Engineer: The target is an immunoglobulin-like domain-containing protein from Erysipelotrichales: MIKKKIKLIFLLLFLTLSGCYSFPKNNDNPLGLELTLSDITPTQLVLTCKQSHTNFSNEVTTDLHYWIQKYEDNKWKDLEYITQVFFDETVEYSIPKNGEYYWTLVWSGIYGDLTVGTYRVKKIFKYKDKEYEYYAKFKIE

The starting binder is this nanobody: DVQLVESGGGLVQPGGSLRLSCAASESISKYEPMAWYRQGPGEQRELVAVILNPNDTHYADSVKGRFTISRDNAKNMVYLLMSNLRPEDTAVYYCNRGGVYPWGQGTQVTVSS

Modelled complex:
Amino acid sequence: MIKKKIKLIFLLLFLTLSGCYSFPKNNDNPLGLELTLSDITPTQLVLTCKQSHTNFSNEVTTDLHYWIQKYEDNKWKDLEYITQVFFDETVEYSIPKNGEYYWTLVWSGIYGDLTVGTYRVKKIFKYKDKEYEYYAKFKIE
Amino acid sequence: DVQLVESGGGLVQPGGSLRLSCAASESISKYEPMAWYRQGPGEQRELVAVILNPNDTHYADSVKGRFTISRDNAKNMVYLLMSNLRPEDTAVYYCNRGGVYPWGQGTQVTVSS
């Protein structure tokens, strides 16, 4: 009787800890990358990726592929391509430790000009054969 | 939109050199990745070289040490200097903004004895 109650309490505590454990906290940055955006227009922006963690030195990689998402109906939705798009994913670029990487993302030929709204860039980074999604928000006003 | 026009292709003997040029119709945006691709007869298009900002370069293993990508932002130009050309380098070469449509007509390079 006591053993069953202890097991049940431990299981409930474990389930509640698992629930809290599954929520991202202030540690939603497992690779130590900081994404910032500048020079924002309806057709393009500059994405800066800075790596501050030395433990991930040149083992963190990415490619040229990115996504633009718009915030609508309480969801982030991928924008529709206005033409056939082929992002080259065959080349991986290492992110330098204590360094920065810059991309001018020019999307007018991919998505057209962005309308007024709230958007984010999605970029995928790889480390040790795992993929990590990173986001940076911006507005078109 | 920016239009990209390739030139400088031609017929060359093995061991020869060519410089390909890519002219942009407008100023190329700062930090915009620029690349050369090629497509041989019956082949899929493949990356040859890419130049990133801050002037980081990457090459396919098959051309490493023989090809050099460069850019001149003041002239809105991207170049591919090809040295020690081989028959397997025969292809249509394309300049592109990181693999995104639209593609230009390209410039033919033919390496034959």

Where does it sit?

Analyst: On a patch of strands and loops rich in aromatic and aliphatic residues. Numbering is sequential along each chain, not by an antibody scheme. In CDR1, S29 and Y31 lie along target Y102 to T104, and P33 meets target L64. CDR2 covers target V91, Y93 and Y101, while CDR3 reaches target F87, V106 and I110. Framework Y37 hydrogen-bonds to target D88. Every structure and outcome here is computed, and none comes from a binding measurement.

Engineer: What does the swap D56S in CDR2 do?

Analyst: Predicted affinity is lower than for the start. The aspartate hydrogen-bonds to target Y101, and the serine candidate has no reliable pose. Serine may be too short to replace it.

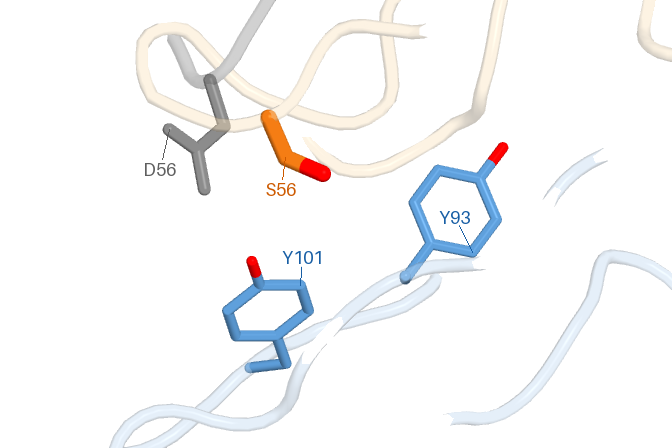
D56S near target Y93 and Y101, with the old side chain gray, the new one orange and target residues blue. Throughout, dashed lines are the polar contacts of just the one model drawn; the description keeps to bonds found in a majority of the models.

Engineer: And H58W, in the same loop?

Analyst: It also lowers predicted affinity. The histidine rests against target V91, whereas the tryptophan candidate cannot be placed with confidence. The larger ring may not fit there.

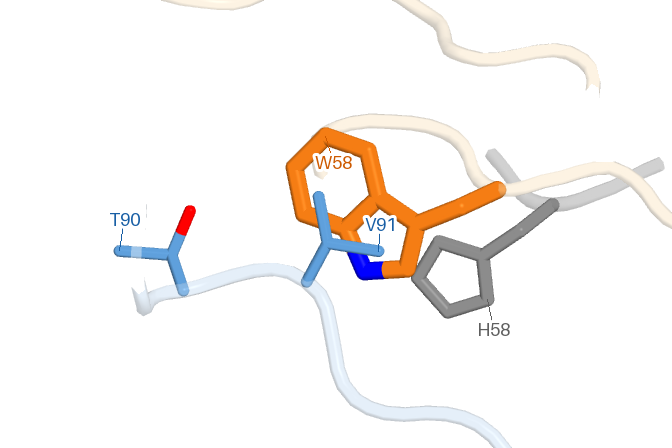
H58W beside target T90 and V91.

Engineer: What about Y101F in the binder's CDR3?

Analyst: Predicted affinity is about the same. The tyrosine only grazes target Q84 and G109. Phenylalanine settles against G109, and binder L47 gains contact with target D88, for no net benefit. The hydroxyl seems dispensable, and the start remains the current lead.

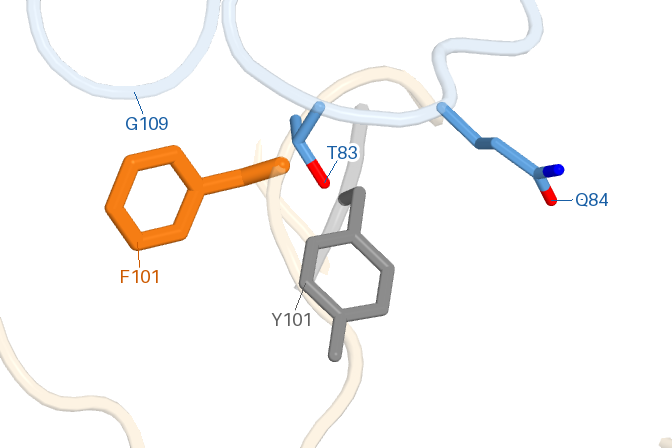
Binder Y101F with target T83, Q84 and G109.

Engineer: How does G98Q, also in CDR3, fare?

Analyst: Predicted affinity is higher, and this candidate becomes the current lead. Glycine hardly reaches target L64 and D88, while glutamine packs against L64, plausibly filling empty space with its methylene groups. Binder E32 and L47 gain contacts with target V106 and D88 respectively. Binder L52 shifts from target Y93 to W103, and binder V100 leaves target F87, so the benefit may not be purely local.

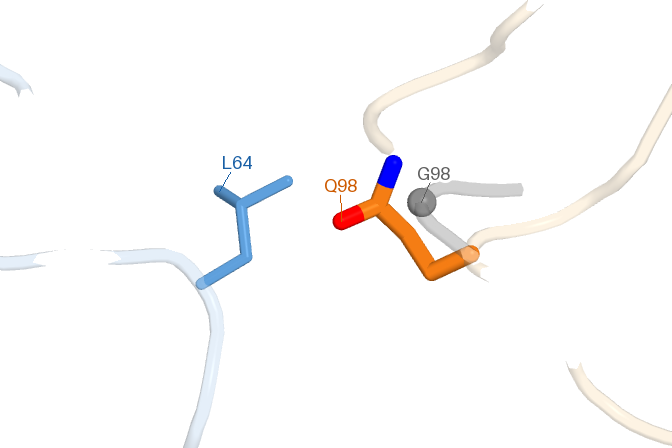
G98Q next to target L64.

Engineer: With Q98 in place, what follows from Y31P in CDR1?

Analyst: Lower predicted affinity. The tyrosine lies against target Y102, W103 and T104, and its backbone hydrogen-bonds to that of T104. The proline candidate has no dependable pose. Proline lacks both the aromatic ring and a backbone NH, so it probably suits this strand pairing poorly.

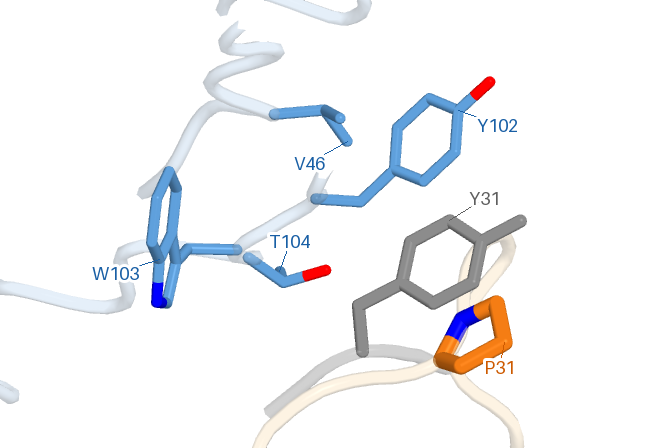
Y31P with target V46, Y102, W103 and T104.

Engineer: Back in CDR3, what does G99I do?

Analyst: It leaves predicted affinity essentially unchanged. Glycine makes a backbone hydrogen bond with target F86, and isoleucine instead packs against target Y66, F87 and I110. Binder V100 loses target I110, and binder Y101 loses its backbone bond to target Q84. Gains and losses appear to cancel, and G99 stays.

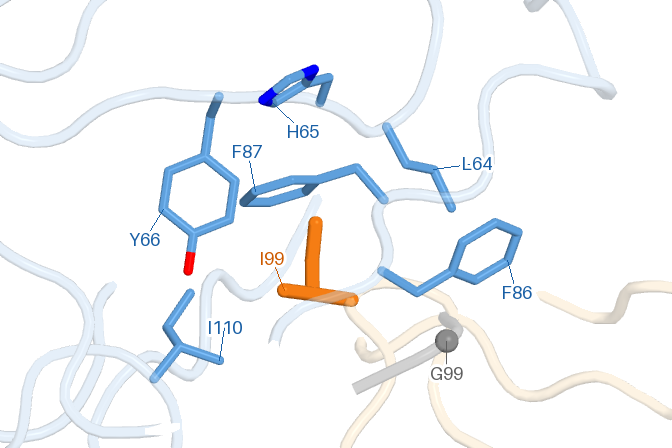
G99I, with the old binder laid onto the new pose, among target L64, H65, Y66, F86, F87 and I110.

Engineer: And Y101S on the binder?

Analyst: Predicted affinity is lower. In the current lead, the tyrosine packs against target Q84 and shares a backbone hydrogen bond with it. Serine contacts target T83 instead, and binder S29 switches its hydrogen bond from target Q44 to T104. The ring may help hold this stretch of backbone in place.

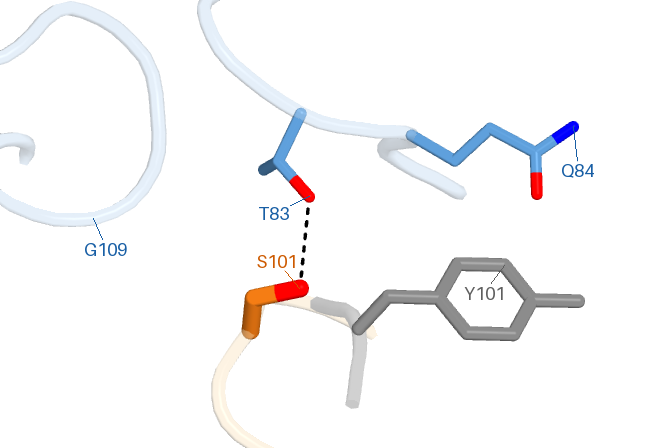
Binder Y101S near target T83, Q84 and G109.

Engineer: What happens with D56L?

Analyst: Predicted affinity is far lower. The aspartate now touches target Y93 as well as Y101, still hydrogen-bonding to the latter. With leucine, no trustworthy pose emerges. It branches like aspartate but cannot accept a side-chain hydrogen bond, which suggests that polarity matters here.

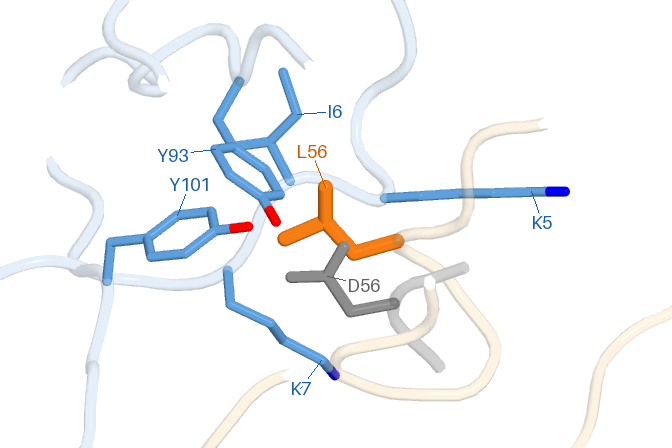
D56L with target K5, I6, K7, Y93 and Y101.

Engineer: How about binder Y101A?

Analyst: This candidate has lower predicted affinity than the current lead. The packing and backbone bond at target Q84 give way to faint contact with T83 and Q84, and binder S29 changes partners as it does with serine. A small side chain seems insufficient.

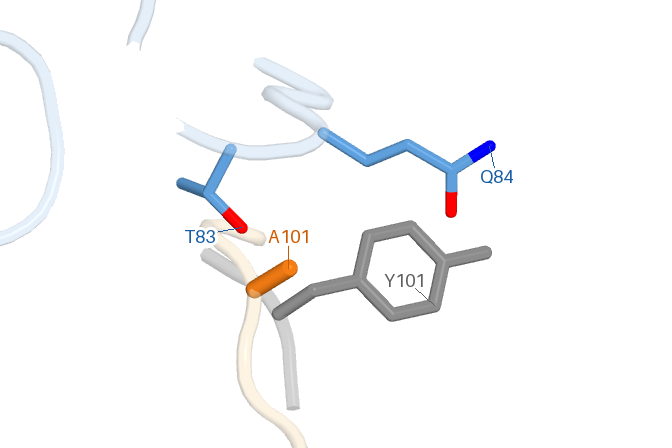
Binder Y101A beside target T83 and Q84.

Engineer: What does P33K in CDR1 give?

Analyst: Much lower predicted affinity. Proline sits against target L64, and the lysine candidate has no convincing placement. A long, charged side chain probably suits that nonpolar spot badly, and the loop may also miss proline's rigidity.

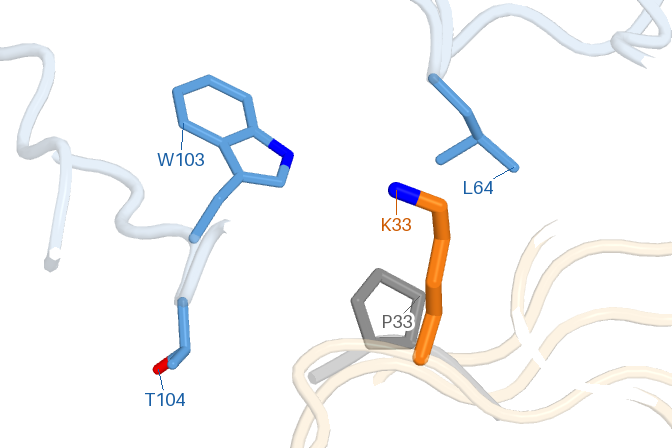
P33K with target L64, W103 and T104.

Engineer: And Y31L?

Analyst: Predicted affinity is far lower here too. Tyrosine spans target Y102 to T104, while the leucine pose is too uncertain to read. Leucine keeps the backbone NH, so the ability to pair backbones is apparently not enough. A flat ring may be needed on this surface.

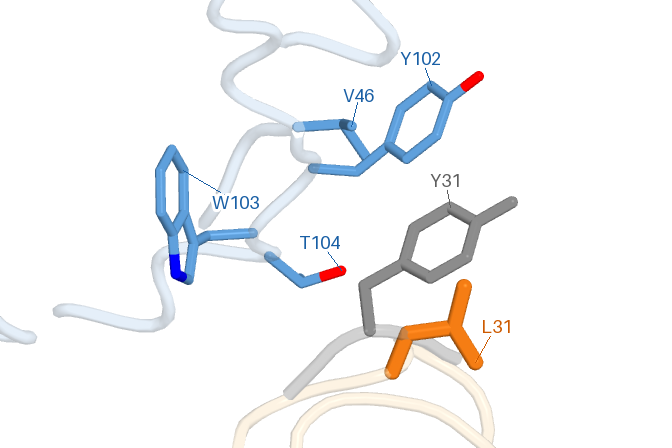
Y31L, with the variant laid onto the earlier design's pose, by target V46, Y102, W103 and T104.

Engineer: Where does D56Y land?

Analyst: Far below the current lead in predicted affinity. Aspartate fits against target Y93 and Y101, but this candidate finds no reliable pose. Although tyrosine can hydrogen-bond, its hydroxyl sits much farther out, on a ring that may crowd the site.

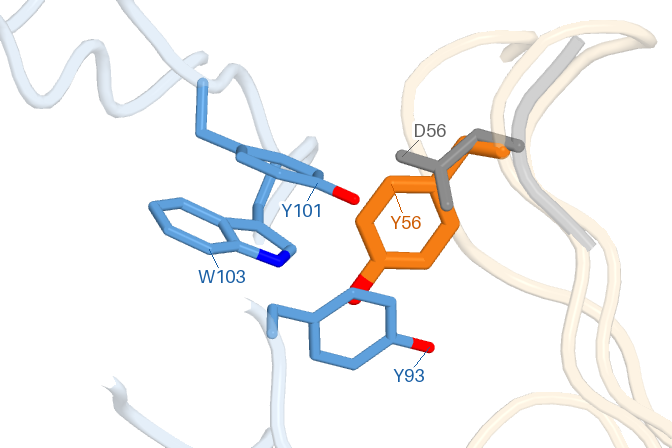
D56Y, with the variant laid onto the earlier design's pose, near target Y93, Y101 and W103.

Engineer: And D56N?

Analyst: Predicted affinity is lower. Asparagine nearly matches the shape of the aspartate that bonds to target Y101, yet the pose is again uncertain. That points to the charged carboxylate itself, with small polar replacements costing less than larger, more hydrophobic ones.

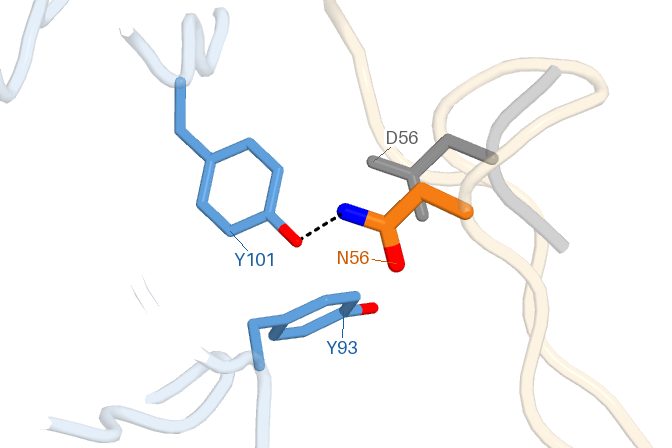
D56N beside target Y93 and Y101.

Engineer: Staying in CDR2, what about L52I?

Analyst: It gives higher predicted affinity, making G98Q/L52I the current lead. Leucine contacts target Y101 and W103, and isoleucine keeps both while adding Y93. Branching closer to the backbone seems to fit this aromatic cluster better. Binder P33 also gains target W103, although binder Y101 loses its backbone bond to target Q84.

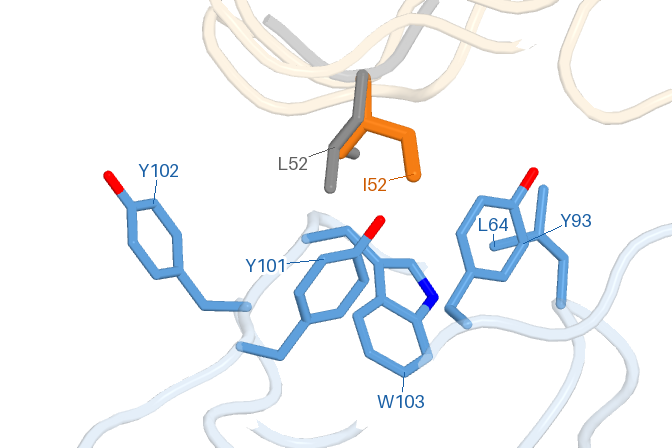
L52I among target L64, Y93, Y101, Y102 and W103.

Engineer: On that background, what does binder Y101Q do?

Analyst: Predicted affinity is far lower. The tyrosine has no consistent target contact in the current lead, whereas glutamine packs against target Q84. Binder Y31 gains a backbone hydrogen bond to target T104, and binder P33 loses target W103. These contacts do not explain so large a drop, though the ring may support the shape of CDR3.

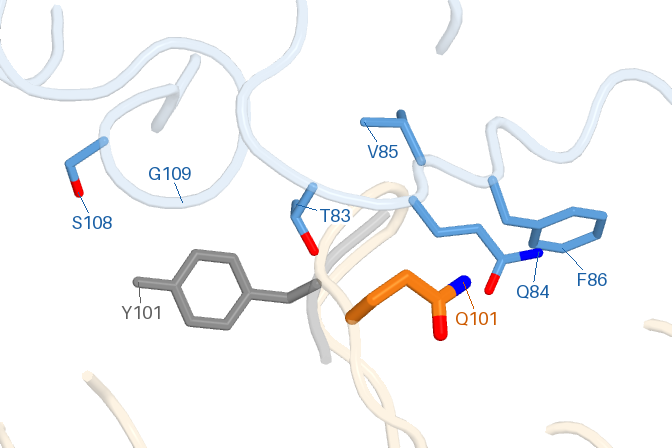
Binder Y101Q with target T83, Q84, V85, F86, S108 and G109.

Engineer: How does Y31F compare?

Analyst: Its predicted affinity is lower. Phenylalanine keeps the contacts with target Y102 and W103 and the backbone bond with T104, but no longer reaches V46. Tyrosine's hydroxyl end therefore seems to contribute along with its ring.

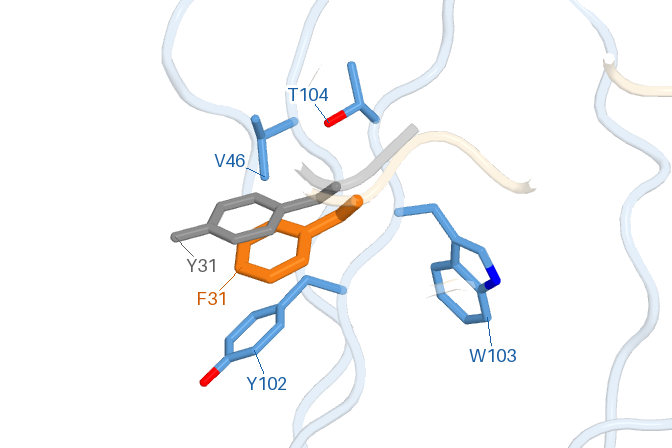
Y31F against target V46, Y102, W103 and T104.

Engineer: What about P102G in CDR3?

Analyst: Predicted affinity is higher, and the swap is kept. Neither proline nor glycine has a steady target contact, so the effect is presumably indirect. Binder N96 gains target F86 and binder Y101 recovers its backbone bond to target Q84, while binder L47 loses target D88. A more flexible backbone may let CDR3 settle along that target loop.

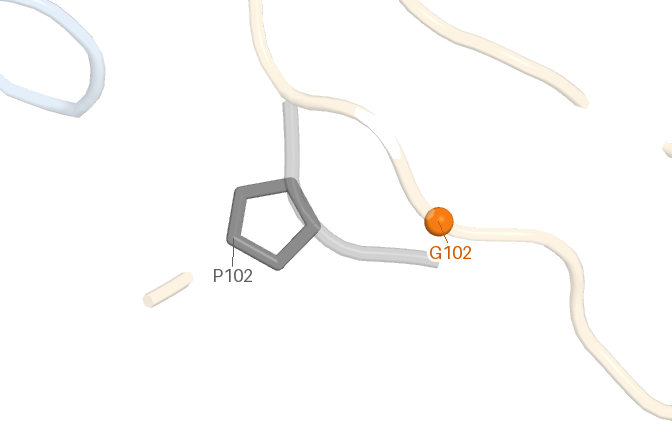
P102G, with no target residue close enough to be drawn.

Engineer: Which candidate is best overall?

Analyst: L52I/G98Q/P102G. Its predicted affinity is far higher than the start's, and its interface is modelled with moderate confidence. The sequence is: DVQLVESGGGLVQPGGSLRLSCAASESISKYEPMAWYRQGPGEQRELVAVIINPNDTHYADSVKGRFTISRDNAKNMVYLLMSNLRPEDTAVYYCNRQGVYGWGQGTQVTVSS

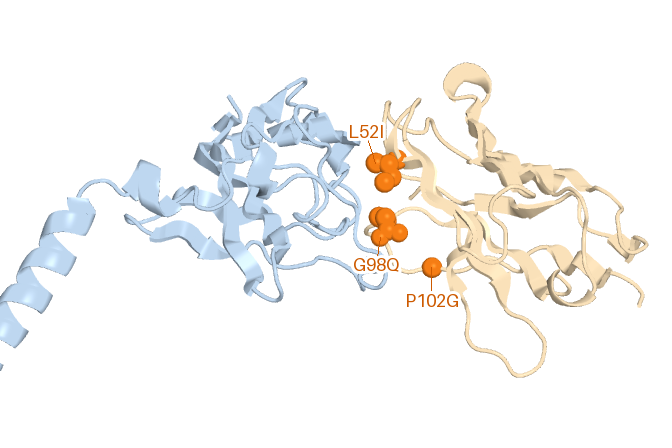
The whole final complex, with the target pale blue, the binder pale orange and side chains that differ from the start as orange spheres.

Engineer: So what does this target want from a binder?

Analyst: In CDR1, the predictions favor tyrosine at 31, covering target V46, Y102 and W103 while pairing its backbone with T104, and proline at 33 against target L64 and W103. In CDR2, they favor isoleucine at 52 among target Y93, Y101 and W103, and histidine over tryptophan at 58. Aspartate at 56 beats every alternative tried, although the final model shows it packing against target Y101 without the earlier hydrogen bond.

In CDR3, they favor glutamine at 98, which in the final model touches target L64 and F87 and hydrogen-bonds to the backbone of D88. Binder G99 and Y101 pair with the backbone of target F86 and Q84 respectively, apparently helped by glycine at 102. Position 101 prefers an aromatic ring even when it makes little contact. Framework Y37 and W103 also rest on target F86, but no swap tests them.

The predictions argue against replacing binder Y31, putting lysine at 33, removing the carboxylate at 56 or putting a small or polar nonaromatic residue at 101. Extra hydrophobic contact that costs backbone hydrogen bonds, as at 99, brings no predicted gain.